# Minibinder mutations at the interface with a DsbD domain protein

The target was a thiol:disulfide interchange protein DsbD N-terminal domain-containing protein from Streptomycetaceae.

Target sequence: MRTHRRRRRSAPAWSCSWAWVAATVVALGGCGSTRETASAPAPPTASVTASGVTVTAVLRLPHDGRRELEVTFAPQPGFHIYGVDLPEGGVDGLGIPTRIGVRGDLAADGTPATGSSTRLLRLTGLATELPVYPDGPVMFTLPVRRTGGHRAEVVVTYGACSANACLKPEVDKAIPLDLR

Starting binder sequence: VDVDLTPEEARKYLFNENGYIRIERYLELRRLYRRNGMFEKFKEILARFFEDSPEWYRFFAGAR

The two are predicted to dock like this:
Amino acid sequence: MRTHRRRRRSAPAWSCSWAWVAATVVALGGCGSTRETASAPAPPTASVTASGVTVTAVLRLPHDGRRELEVTFAPQPGFHIYGVDLPEGGVDGLGIPTRIGVRGDLAADGTPATGSSTRLLRLTGLATELPVYPDGPVMFTLPVRRTGGHRAEVVVTYGACSANACLKPEVDKAIPLDLR
Amino acid sequence: VDVDLTPEEARKYLFNENGYIRIERYLELRRLYRRNGMFEKFKEILARFFEDSPEWYRFFAGAR
């Protein structure tokens, strides 16, 4: 009857090693699984940097039976891009309206939208003000539908300027997007 | 600066060595040519230097 309940401690080698490993693995497994799986299979993504702007396109997973293409324009520091409502000829020939489209195995299913608002930029010698997005990244969404294949192009138009210099514009620039 | 610039002089005046257009010089030169009734010549001067850059050519030639 005074059994050696204390004898359970006589196997210290493997209980010492598994105790630390088991506790760590369980905690990391539970919390780590949430953290590591926060990056579930990445949606189709493409990125290019041209004329001082990094353009990143992400085909969002369907929500409410709809698909959206997310397109982010990230100008280099101190540079901005122009509002979608800017005239095609700009203001006194300055500026190019930002444009987003698709072709290939994506079709547009609406118009581009953004949560960013333009501000009015005044330059000496212009008759009117320029609508520009705030410095830093500008994110647009475009409703799209897939048309059966997996090869699309995101087509963008933009021009980036600072307070005193303009970079070369990109016009109907195609960015390949693999929908798989 | 005057309205009798050659295309090469206009390019050196407007663009830095990195191929960036200087906005203040662009607006100054544009205003000068317009005031002298020479705006079409201004666009032709710029178009001559960007024949091999359709993005720049469209920027100036399409801005009417």

All structures and binding effects described here were computed, not measured.

## Contacts around target residues 164–171

In trial 1, our model estimated that I23L/L27F left binding about the same, so the starting design remained the parent sequence. Binder Leu23 kept isoleucine's packing and its backbone hydrogen bond to target Asn164. Binder Phe27 lay against target Gly125 and Leu126 instead of Leu123 and Leu126. Both sites appeared to tolerate these hydrophobic replacements.

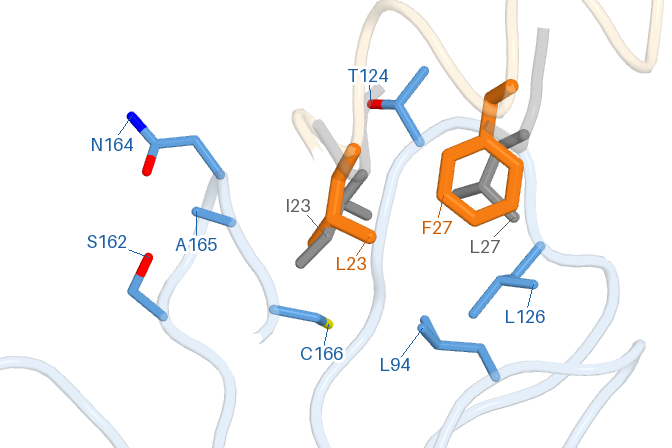
I23L/L27F near target Leu126, Asn164 and Cys166, with old side chains gray, new ones orange and target residues blue. Throughout, dashed lines are the polar contacts of just the one model drawn; the text goes by what most predictions agree on, which may be fewer bonds.

In trial 2, Y20E/S53E was expected to raise affinity, and both mutations were carried forward. Binder Tyr20 had contacted target Leu167, whereas Glu20 also reached Ala165. Binder Ser53 had grazed target Lys168, but Glu53 had no stable partner. Added negative charge near that lysine may have helped, although neither mutation was tested alone.

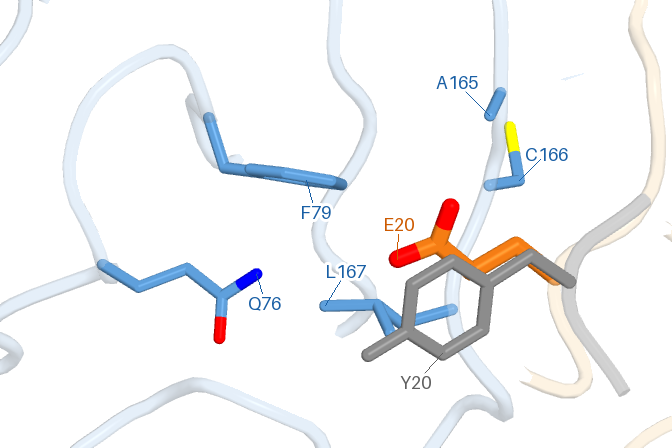
Y20E beside target Ala165 and Leu167.

With E20I/E55R, in trial 3, the binder was predicted to hold the target far less firmly. Binder Ile20 kept the glutamate's contacts. In binder helix 4, Arg55 retained the packing of Glu55 and added a salt bridge to target Glu170, but brought positive charge close to target Lys168. That repulsion, or the loss of Glu20, may have outweighed both this bridge and a new one from binder Glu53 to the lysine.

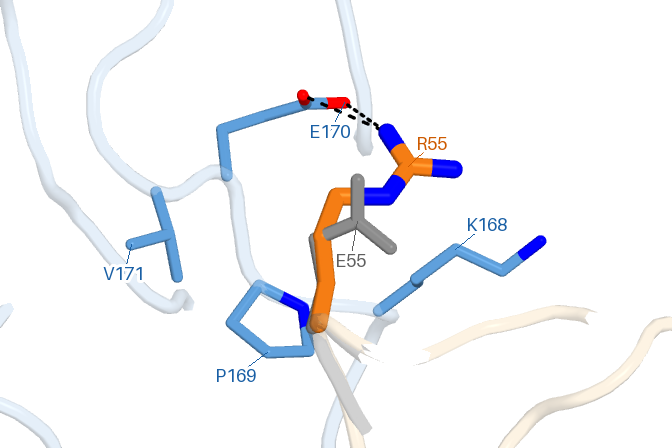
E55R beside target Lys168, Pro169, Glu170 and Val171.

Trial 4 set the E20H/R22K variant against the parent sequence, and its computed binding was inferior. Binder His20 kept target Leu167 but lost Ala165, while binder residue 22 only brushed target Asn164 as either arginine or lysine. Removal of the acidic side chain was again a plausible cause.

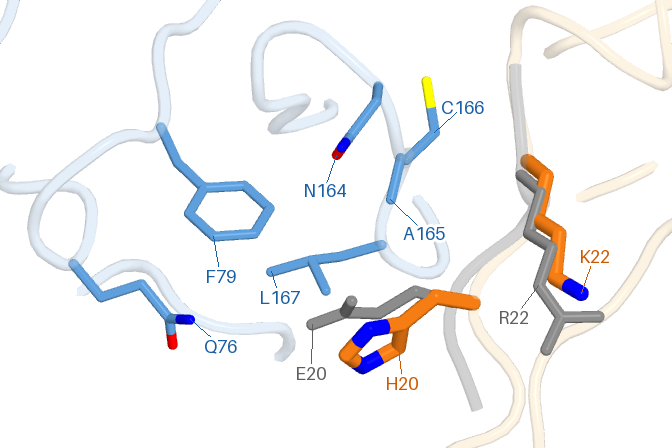
E20H/R22K near target Asn164, Ala165 and Leu167.

In trial 5, the model estimated that I21L/F60L boosted binding, and this variant became the parent sequence. Binder Leu21 kept the backbone hydrogen bond to target Cys166 and added packing against it, perhaps because leucine branches farther from the backbone. Binder residue 60 remained at the fringe of the interface. Elsewhere, binder Arg34 gained a salt bridge to target Asp92 and several packing contacts shifted, so neither mutation could take sole credit.

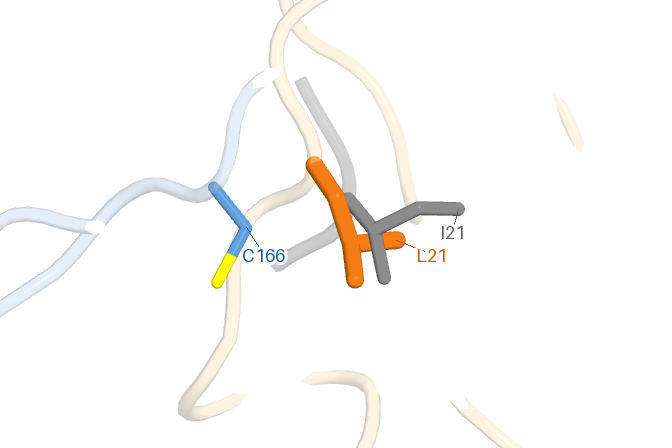
I21L beside target Cys166.

## Helix 2 and the preceding loop

In trial 6, I23E/R58D was expected to lower affinity sharply. At the start of binder helix 2, Glu23 added hydrogen bonds to the backbone of target Asn164 and Ala165, but put a charge where isoleucine had packed. Binder Asp58 lost arginine's salt bridge to target Glu88 and its contact with Ile96, and both bridges to target Asp92 disappeared. The new bonds probably could not repay these losses and the cost of stripping water from a carboxylate.

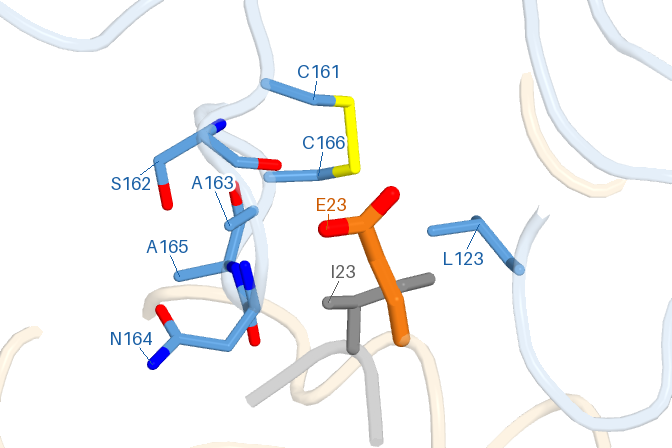
I23E among target Cys161, Asn164, Ala165 and Cys166.

With E20L/R34E, in trial 7, the modelled binder held the target less firmly. Binder Leu20 extended its contacts beyond target Leu167 to Phe79, Ala165 and Cys166, while binder Glu34 lost the salt bridge to target Asp92. Extra hydrophobic contact apparently did not compensate for the altered charges.

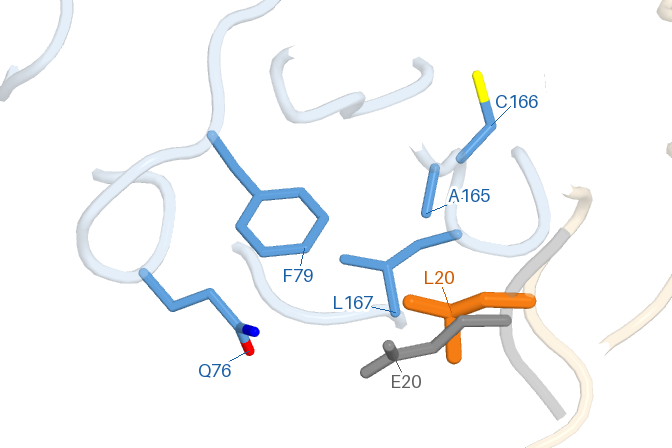
E20L near target Phe79, Ala165, Cys166 and Leu167.

In trial 8, the L27K/R64E variant was inferior to the parent sequence in predicted binding. Binder Lys27 left target Leu123 for Leu94 and Leu126 and hydrogen-bonded to the Thr124 backbone. Binder residue 64 lost a marginal contact with target Glu88. A charge among leucines was probably unfavorable, and binder Phe59 also lost its backbone bond to target Gly95.

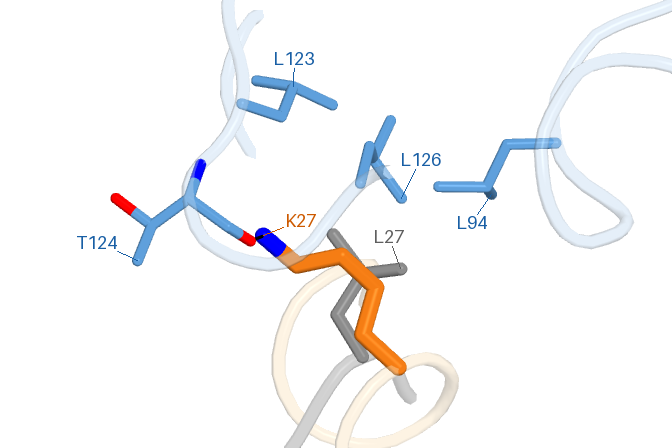
L27K among target Leu94, Leu123, Thr124 and Leu126.

For trial 9, our model estimated that L21Q/E55L greatly diminished binding. Binder Gln21 kept the backbone bond to target Cys166 but lost leucine's packing. Binder Leu55 touched only target Val171, giving up Lys168 and Pro169. The pair seemed to mismatch both sites, making a hydrophobic contact polar and removing an acid beside a lysine.

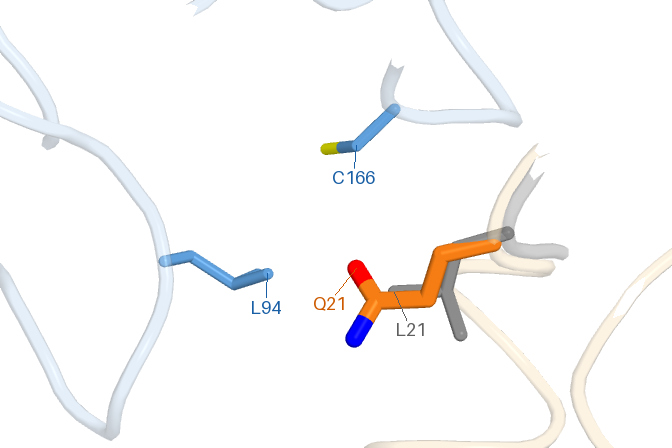
L21Q near target Leu94 and Cys166.

In trial 10, R22S/I23E was expected to lower affinity. Binder Ser22, like arginine, only grazed target Asn164. Binder Glu23 lost the backbone bond to that residue, instead hydrogen-bonding to target Tyr82 and lying against Leu94 and Leu123. As in trial 6, both salt bridges to target Asp92 were lost, suggesting that glutamate here unsettled the helix's placement.

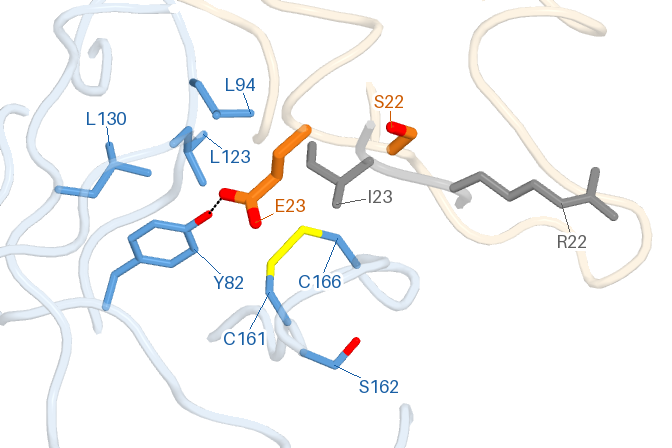
R22S/I23E with target Tyr82, Leu94, Leu123 and Cys166.

## Helices 2 and 4 along target residues 88–96

With R35A/A61P, in trial 11, the binder was predicted to grip the target less firmly. Binder residue 35 had no stable target contact in either form. Binder Ala61 had made a backbone hydrogen bond with target Gly93, whereas Pro61 merely rested against Gly89 and Gly93. Proline lacks an amide hydrogen, which could explain the missing bond.

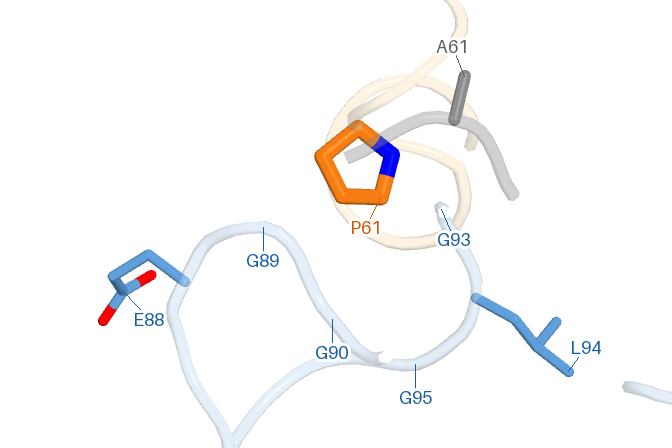
A61P beside target Gly89 and Gly93.

Trial 12 compared Y57L/A61P with the parent sequence and found its computed binding inferior. Neither tyrosine nor leucine at binder position 57 steadily engaged the target, and binder Pro61 again lost the bond to target Gly93. The repeated result implicated proline, though it was never tested alone.

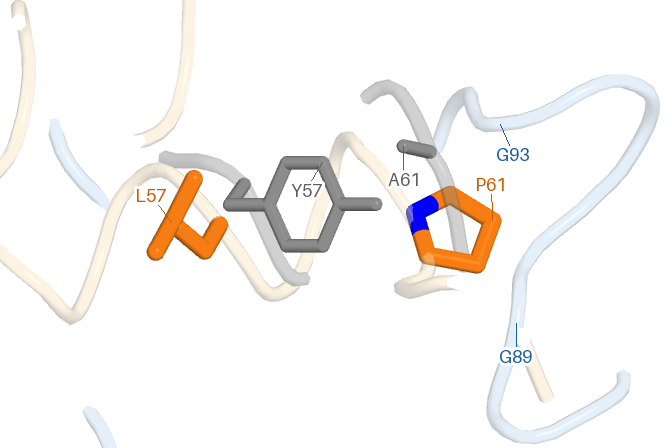
Y57L/A61P with target Gly89 and Gly93.

In trial 13, the model estimated that Y26L/L27W diminished binding substantially. Binder Leu26 lost tyrosine's light contact with target Leu94, and binder Trp27 exchanged target Leu123 for Asp92, Leu94 and Leu126. Binder Phe59 lost contact with target Tyr82 and Gly159, along with its bond to Gly95. The bulky indole may have displaced the neighboring interface.

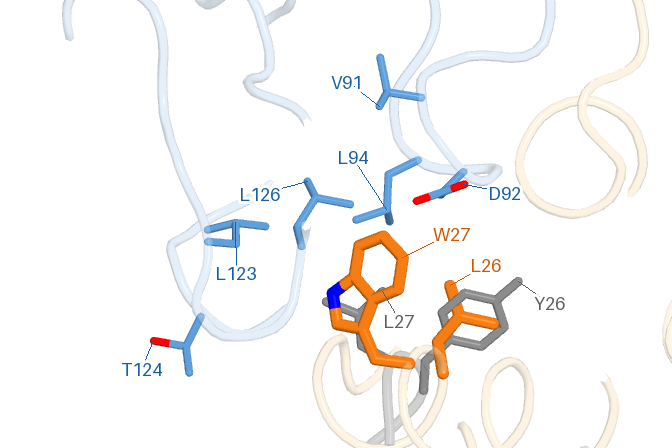
Y26L/L27W near target Asp92, Leu94, Leu123 and Leu126.

In trial 14, L27F/R30N was expected to reduce affinity. Binder Phe27 kept target Leu123 and added Leu94 and Leu126. Binder Asn30 preserved the hydrogen bond to the target Asp92 backbone but lost arginine's packing and salt bridge, and the bridge from binder Arg34 also disappeared. Since L27F had been tolerated in trial 1, albeit in another background, R30N was the likelier cause.

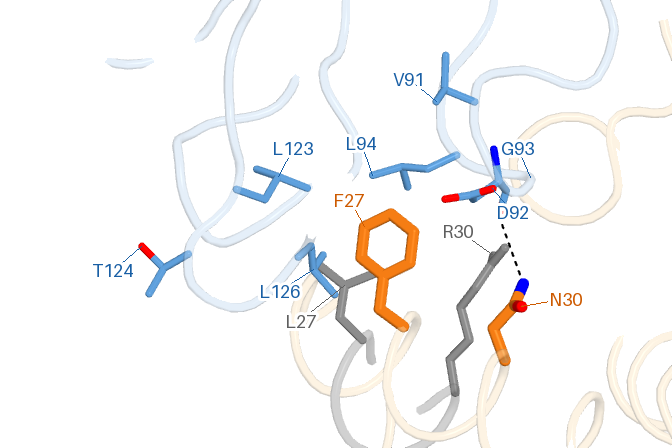
L27F/R30N near target Asp92, Leu94, Leu123 and Leu126.

With Y26V/F59Y, in trial 15, the modelled binder held the target less firmly. Binder Val26 no longer brushed target Leu94. Binder Tyr59 kept most of phenylalanine's contacts and hydrogen-bonded to target Tyr82, but lost target Gly159. These small differences did not clearly explain the result; burying a hydroxyl or removing the ring at position 26 may have contributed.

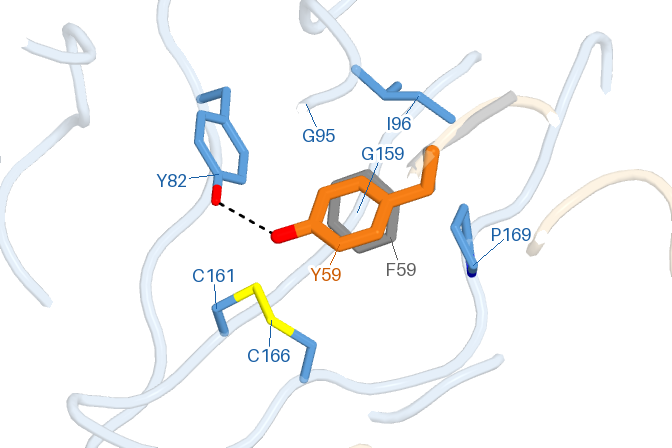
F59Y among target Tyr82, Gly95, Ile96, Gly159 and Pro169.

## The interface as a whole

The best design came from trial 5 and carried Y20E/I21L/S53E/F60L. Its predicted binding was far better than that of the starting design, and its interface was modelled with confidence.

Final binder sequence: VDVDLTPEEARKYLFNENGELRIERYLELRRLYRRNGMFEKFKEILARFFEDEPEWYRFLAGAR

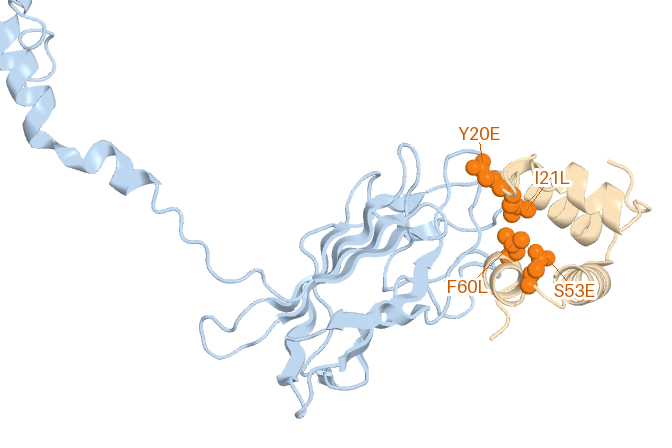
The final complex, with the target pale blue, the binder pale orange and side chains that differ from the start as orange spheres.

The predictions favored a hydrophobic center held by backbone hydrogen bonds. Binder Leu21 and Ile23 paired with target Cys166 and Asn164, respectively, while binder Phe59 bonded to target Gly95, and binder Ala61 and Gly62 to target Gly93. The aromatic rings of binder Trp56 and Phe59 packed around target Cys166 and Pro169. Leucine suited binder position 21, an aliphatic residue position 23, and leucine or possibly phenylalanine position 27.

Around this center, the predictions favored glutamate at binder positions 20, 53 and 55, the last two near target Lys168, and arginine at positions 30, 34 and 58, facing target Asp92 and Glu88. They disfavored variants that removed interface charges, placed polar or charged side chains at binder positions 21, 23 or 27, shortened Tyr26, or introduced Trp27, Tyr59 or Pro61, even when new contacts formed. Because every trial combined two mutations, these preferences for individual positions remained inferences.